# Point mutations in a minibinder designed against PncA

The target was the bacterial putative isochorismatase family protein PncA.

Target sequence: MKKALLVIDMLNDFINPKGNLYIGESGEKIIPFIKERITEFRKNDKVIYLCDAHADDDKEFKDWPPHAIKGSWGAQVVDEIAPQPEDTVVEKKTYDGFIKTELESILEKENVSEIYVVGVLTNICVLYTSAHAKMLGYPVTVYRKGCASITPEKHEWALKEMSESLKIEVL

Starting binder sequence: MVEYYEELAKVVEKSNTYEEYWNAYKALPEEFYNTEGAAKYIAKFFKKGKVEEAKEYARRIVRRMRLLQ

Predicted complex (target, then binder):
Amino acid sequence: MKKALLVIDMLNDFINPKGNLYIGESGEKIIPFIKERITEFRKNDKVIYLCDAHADDDKEFKDWPPHAIKGSWGAQVVDEIAPQPEDTVVEKKTYDGFIKTELESILEKENVSEIYVVGVLTNICVLYTSAHAKMLGYPVTVYRKGCASITPEKHEWALKEMSESLKIEVL
Amino acid sequence: MVEYYEELAKVVEKSNTYEEYWNAYKALPEEFYNTEGAAKYIAKFFKKGKVEEAKEYARRIVRRMRLLQ
């Protein structure tokens, strides 16, 4: 029985000041906490990175500036917490890390019994992926110190929604 | 971040051809490189002569970025 840490969208385009959708200093400030959690999970549990990976003509770009284009620097995880060979990387094209990805099958194959979540944005990819995992029947824990959004208000709103409506544990 | 997209949108609004647009964009300070993805996307509209669509897209992106603030 394994735990899985989902590391969501800690990509240069969101976290680095030169990124196409830089979310501000709040994204950089969560890196040390995430790094510590990754180190701990690598000991006996599973680390899974969920990474936006868009085609350069993705329809999402009608509503968002082009970002996280597959193969670009912007689509790479920030250097400080880069994936290791034993880690798993799942590419996604939506907010939800499960839709049209191998995430669910990976969780089943690895006998994952509990899911833990860090990453960005708290009120978007974190929220929707965590909600999907909860609806699949997984116990889900979100680390508040490992998540960020563009504003504190959106961050806190999403944590409250996850806790109160979805019965997700927020630590 | 929104201020970089606001400046990009100003360049788009003042431009009526691909050459005008791209020259004006490339003249911006290097700190605007974080808008290059959108700038290239907008360039596709200008190359096809779709000037009003380029302007509408730039306005939409600014509105979207402001809502994230």

All structures and outcomes below reflect how a predictive model saw the interface, and none was measured in a laboratory.

## Step 1: Y41W

Scoring Y41W suggested essentially unchanged predicted binding relative to the parent, here the starting design. Tyr41, in the binder's third helix, lay against target Phe61 and Pro66. Tryptophan kept those contacts and extended to target Asp57, while binder Asn34 gained a hydrogen bond to the backbone of target Gly19. Either aromatic ring appeared able to cover this nonpolar patch, and the mutation was not kept.

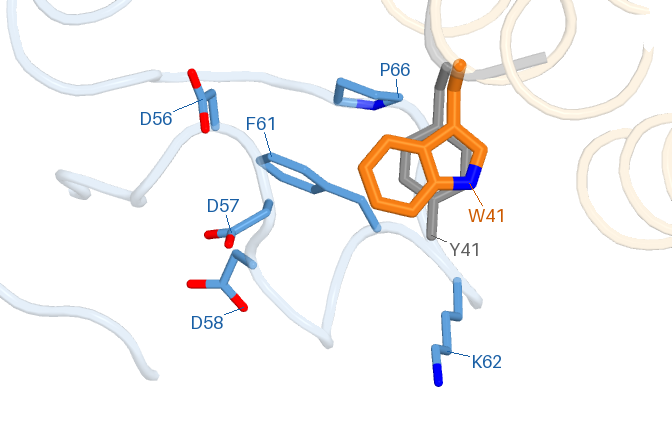
Y41W beside target Asp57, Phe61 and Pro66, with the old side chain in gray, the new one in orange and target residues in blue. In every panel, a dashed line is a polar contact in that particular model; the text follows the consensus of the predictions, so the two can differ.

## Step 2: Y57E

There was reason to expect that Y57E would weaken binding. Tyr57, in the binder's fourth helix, had hydrogen-bonded to the backbone of target Phe61 and rested against target Lys62. The glutamate variant could not be placed on the target with confidence, so its contacts were unknown. A carboxylate might in principle pair with that lysine, but it apparently did not replace what tyrosine supplied in this parent, which was retained.

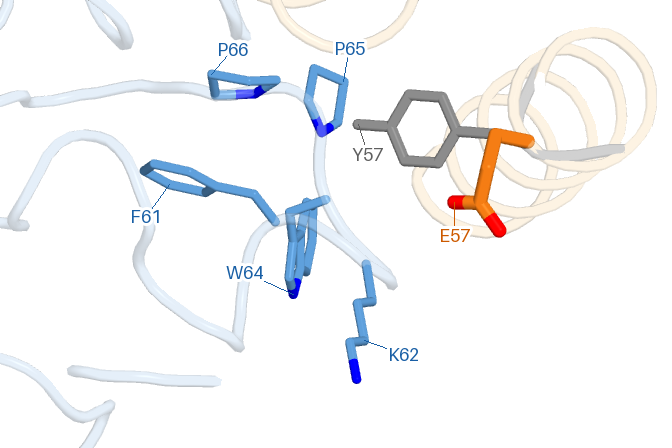
Y57E laid onto the parent's pose, near target Phe61 and Lys62.

## Step 3: Y57A

In predicted binding, the parent had the advantage over Y57A. Alanine removed both the ring that met target Lys62 and the hydroxyl available to the backbone of target Phe61, and again no reliable binding arrangement emerged. Since alanine is neutral and suits helices, the loss suggested that this parent depended on the tyrosine's interactions. The mutation was discarded.

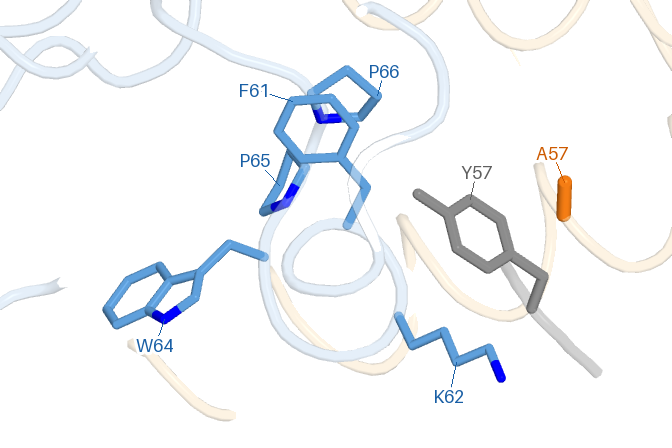
Y57A with target Phe61, Lys62 and Pro66.

## Step 4: Y57H

Modelled engagement of the target waned with Y57H, and the variant's position on the target was uncertain. Histidine offers a ring and can donate a hydrogen bond, but it is shorter than tyrosine. It may have fallen short of the target Phe61 backbone, a contact this parent seemed to need. Tyr57 stayed in place.

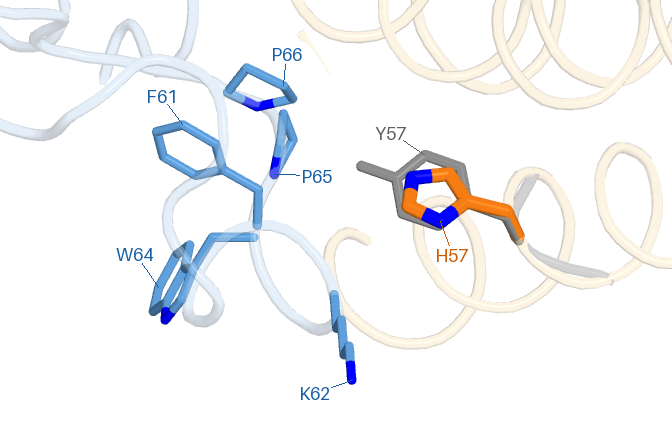
Y57H superimposed on the parent's pose, beside target Phe61 and Lys62.

## Step 5: T35V

Scoring T35V suggested about the same predicted binding as the parent. Thr35, in the binder's third helix, only grazed target Asn20, as did the similarly shaped valine. Nearby, binder Tyr33 gained contact with target Lys18, and binder Asn34 bonded to the backbone of target Gly19, without evident benefit. The threonine hydroxyl seemed to matter little at this peripheral position, and the parent was kept.

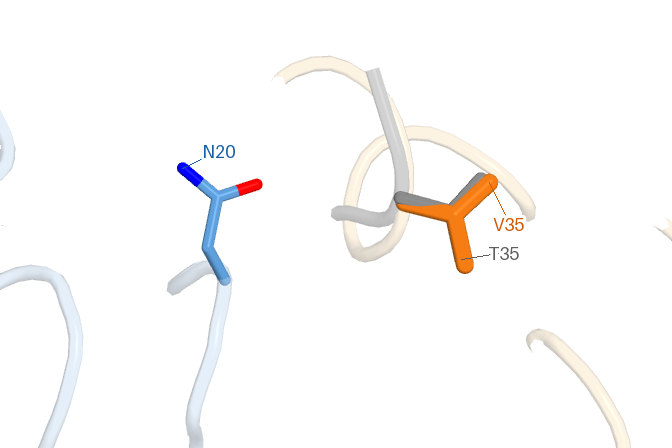
T35V next to target Asn20.

## Step 6: L68S

L68S was expected to make binding neither stronger nor weaker. Leu68, near the end of the binder's fourth helix, had nestled against target Trp64 and Ile150. Serine gave up that packing and formed a hydrogen bond from its own backbone to target Lys154. Elsewhere, binder Met1 reached target Asn20, and binder Tyr57 lost contact with target Lys62. The gains may have offset the losses, or the leucine may have contributed little. The mutation was not adopted.

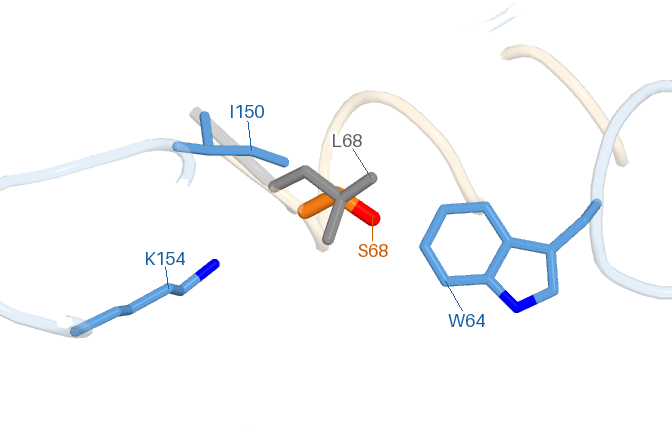
L68S with target Trp64, Ile150 and Lys154.

## Step 7: G37A

Against the parent, G37A had the advantage in predicted binding. Gly37, in the binder's third helix, had made only glancing contact with target Asn20 and Pro66. Alanine packed against Pro66, and its backbone hydrogen-bonded to Asn20. Binder Asn34 also gained a bond to the backbone of target Gly19, while binder Met1 lost contact with target Leu21.

The added methyl group probably filled a small gap, and alanine may also have steadied the helix, which glycine tends to destabilize. The bond to Gly19 was a less likely explanation, having already appeared in variants that merely tied. G37A was carried forward as the new parent.

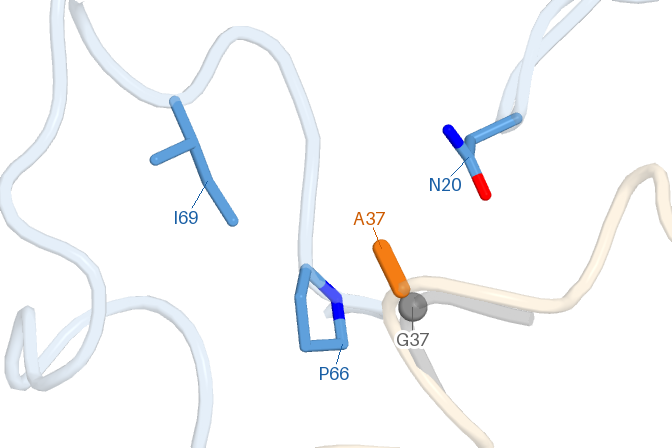
G37A near target Asn20, Pro66 and Ile69.

## Step 8: N34F

Predicted engagement of the target fell sharply with N34F. In the parent, Asn34 of the binder's third helix hydrogen-bonded to the backbone of target Pro17 and Gly19 and lay against target Lys18. The variant yielded no dependable model of the complex. Phenylalanine's side chain cannot supply those bonds, and a bulky nonpolar ring was probably a poor match for the exposed backbone of this loop. The mutation was rejected.

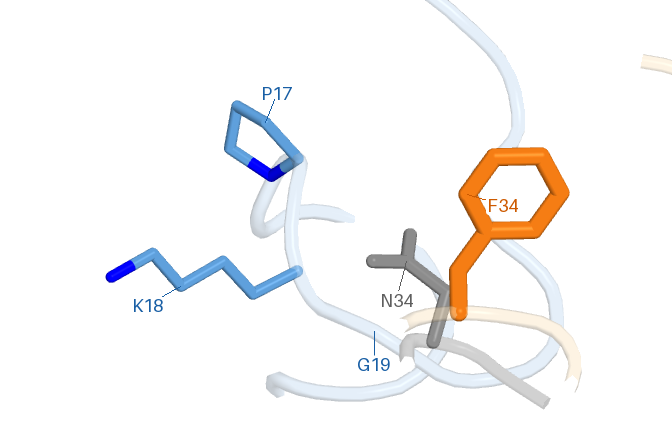
N34F beside target Pro17, Lys18 and Gly19.

## Step 9: I61W

Scoring I61W suggested much better predicted binding. Ile61, in the binder's fourth helix, had packed against target Trp64 and Pro65. Tryptophan kept that packing, extended it to target Asp63 and Pro66, and hydrogen-bonded to the backbone of target Phe61 and Trp64. The indole seemed well suited to this site because it combines a broad face, favorable against proline rings, with an NH group that can donate to backbone carbonyls.

The surrounding contacts also shifted. Binder Arg60 settled against target Lys62 and Asp63, and binder Arg64 against target Trp64. Binder Ala37 lost its contacts with target Asn20 and Pro66, and binder Tyr57 lost its bond to the target Phe61 backbone, which the tryptophan now engaged. The G37A/I61W design became the parent.

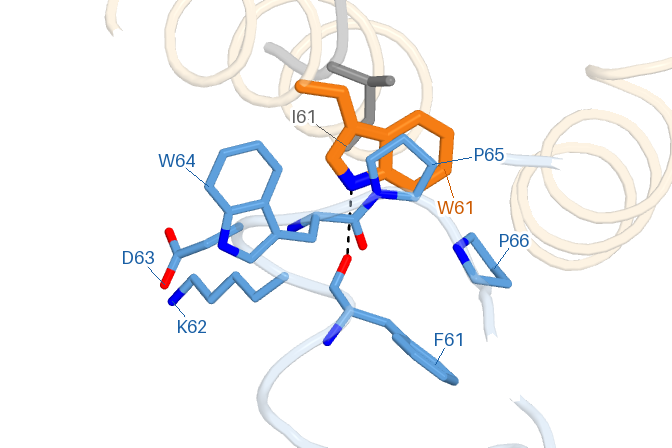
I61W with the target segment from Phe61 to Pro66.

## Step 10: R64N

There was reason to expect that R64N would strengthen binding. Arg64, in the binder's fourth helix, had formed a salt bridge with target Asp63 and packed against that residue and target Trp64. Asparagine retained the Trp64 contact and hydrogen-bonded to the Asp63 backbone instead. Binder Met65 gained contact with target Leu21, whereas binder Arg60 lost its own salt bridge and packing with Asp63.

The design thus improved despite giving up charge pairing. Exposed salt bridges often contribute little, and a short amide bonded to the backbone may have allowed a closer fit than the long, flexible arginine. The G37A/I61W/R64N design became the parent.

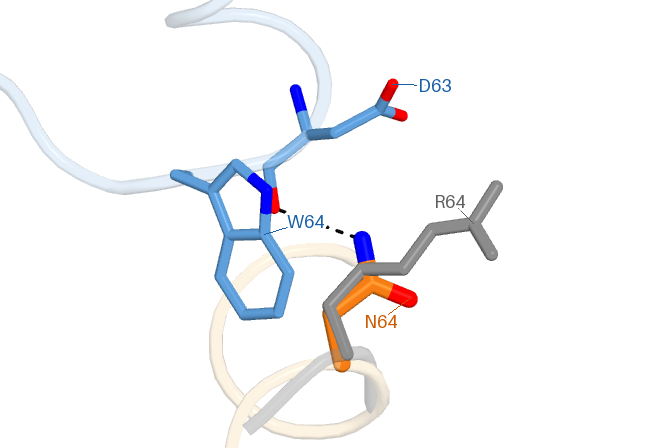
R64N beside target Asp63 and Trp64.

## Step 11: M1R

The computed binding comparison favored the parent over M1R. Met1, in the loop at the binder's N terminus, had lain across target Asn20, Leu21 and Tyr22. Arginine touched only Tyr22. Binder Asn34 also lost its bond to the target Pro17 backbone and its contact with target Lys18, although binder Arg60 regained contact with target Asp63. A charged side chain probably suited the surface around Leu21 poorly and may have disturbed the binder's hold on the loop. Met1 was retained.

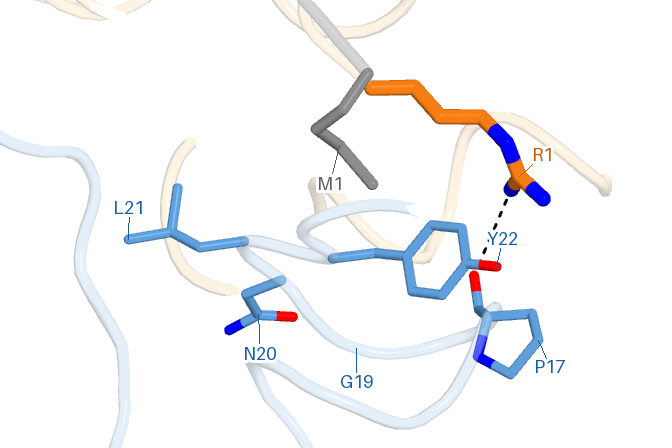
M1R near target Asn20, Leu21 and Tyr22.

## Step 12: N34Q

Modelled engagement of the target persisted largely unchanged with N34Q. Like asparagine, glutamine hydrogen-bonded to the backbone of target Pro17 and Gly19 and rested against target Lys18. Together with N34F, this suggested that the position needed a polar group such as an amide but tolerated some extra length. The parent was kept.

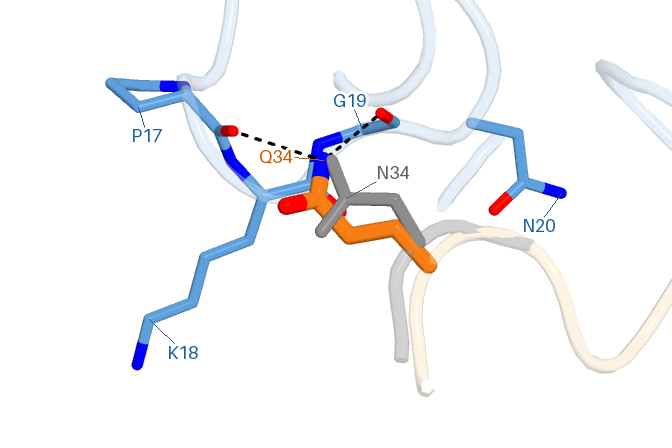
N34Q with target Pro17, Lys18, Gly19 and Asn20.

## Step 13: M1V

Scoring M1V suggested no appreciable change in predicted binding. Valine lost methionine's contacts with target Asn20 and Tyr22 but stayed against target Leu21, and binder Asn34 gained a bond to the backbone of target Lys18. Arginine had kept Tyr22, lost Leu21 and fared worse, so nonpolar contact with Leu21 appeared the more useful role in this parent. The mutation was not carried forward.

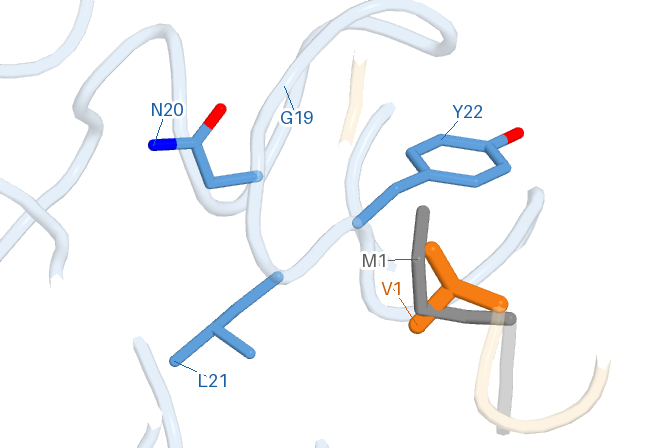
M1V beside target Asn20, Leu21 and Tyr22.

## Step 14: L67H

L67H was expected to leave binding about as strong as before. Leu67, near the end of the binder's fourth helix, hydrogen-bonded to target Lys154 through its backbone, and histidine did the same. Because this interaction did not involve the side chain, the residue's identity probably mattered little. The parent remained unchanged.

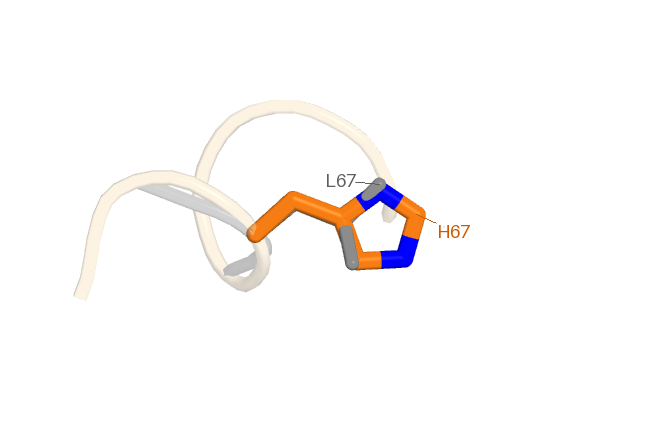
L67H, with no target residue close enough to be drawn.

## Step 15: Y5H

In predicted binding, the parent held a large advantage over Y5H. Tyr5, in the binder's first helix, had hydrogen-bonded to the backbone of target Asn20 while packing against target Pro65, thereby bridging separate target loops. Histidine kept the packing but lost the bond, and binder Met1 also lost contact with Asn20. Binder Ala37 recovered its contacts with target Asn20 and Pro66, which did not compensate. The shorter ring probably could not span the distance covered by tyrosine and its hydroxyl. The mutation was rejected.

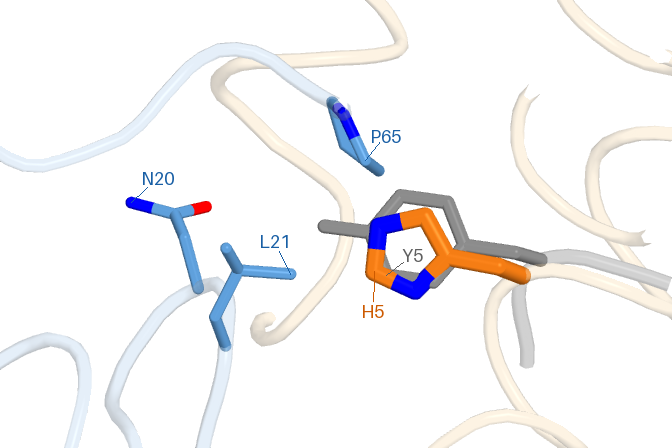
Y5H with target Asn20, Leu21 and Pro65.

## Step 16: M65V

Predicted engagement of the target weakened with M65V. Met65, in the binder's fourth helix, had packed against target Leu21, Trp64 and Pro65, whereas valine reached only Pro65. Binder Met1 also lost contact with target Asn20 and Tyr22, and binder Trp61 with target Asp63. The short, branched side chain probably left this hydrophobic site underfilled, and it is less favorable in a helix. Met65 was retained.

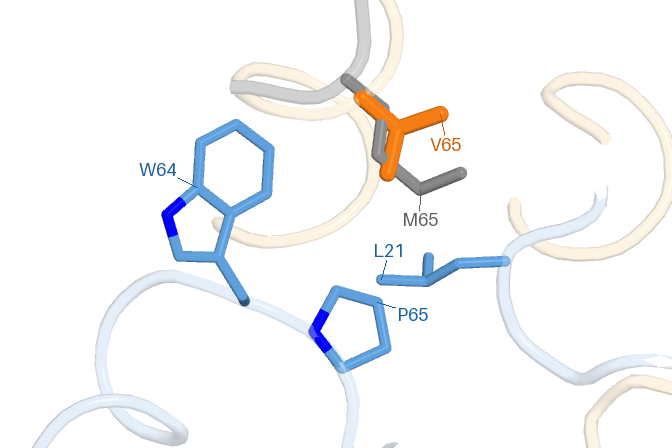
M65V among target Leu21, Trp64 and Pro65.

## Step 17: Y57N

Scoring Y57N suggested predicted binding similar to the parent's. Tyr57 by now only rested against target Lys62, and asparagine merely brushed target Phe61 and Lys62. Binder Met65 also lost contact with target Leu21, without a clear penalty.

The earlier replacements at position 57 had all been detrimental, but they were made while the tyrosine still bonded to the Phe61 backbone. Binder Trp61 had since taken on that role, which may have made the tyrosine dispensable. Because asparagine was not tried in the earlier parent, its own chemistry could not be excluded as the reason. The mutation was not kept.

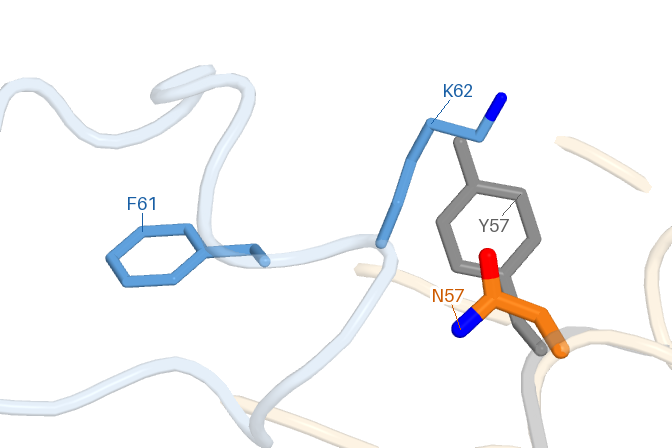
Y57N near target Phe61 and Lys62.

## The G37A/I61W/R64N design

The best design overall carried G37A/I61W/R64N. It was predicted to bind far better than the starting design, and its interface was modelled with confidence. I61W gave the largest single improvement. Whether Ala37 still helped after losing its direct contacts was not tested.

Final binder sequence: MVEYYEELAKVVEKSNTYEEYWNAYKALPEEFYNTEAAAKYIAKFFKKGKVEEAKEYARRWVRNMRLLQ

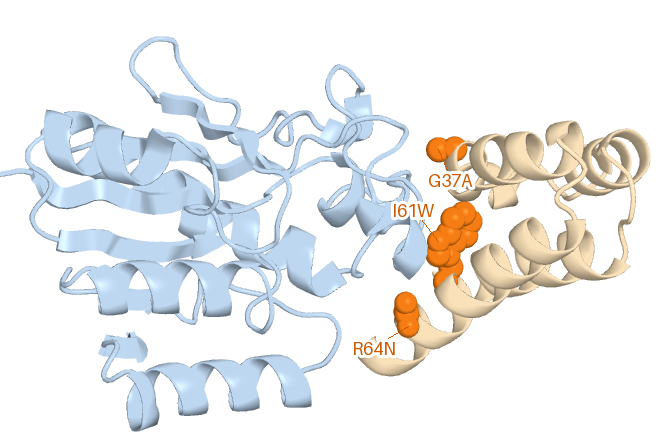
The final complex, with the target in pale blue, the binder in pale orange and the side chains that differ from the start as orange spheres.

## What the predictions favor against PncA

The predictions favored a binder that covered the nonpolar surface of target Leu21, Trp64, Pro65 and Pro66 while hydrogen-bonding to exposed backbone in target Pro17 to Asn20 and Phe61 to Trp64. Binder Trp61 and Tyr5 appeared central, each combining ring packing with a bond to the target backbone. Binder position 34 called for an amide, either asparagine or glutamine, and position 64 did better with asparagine than with a salt-bridging arginine. Position 65 favored the long nonpolar methionine, position 1 accepted methionine or valine, and alanine improved on glycine at position 37.

Binder position 41 accepted tyrosine or tryptophan, and positions 35, 67 and 68 tolerated the substitutions tried. The predictions argued against phenylalanine at position 34, histidine at position 5, arginine at position 1 and valine at position 65. They also argued against removing Tyr57 while it supplied the binder's hydrogen bond to the target Phe61 backbone.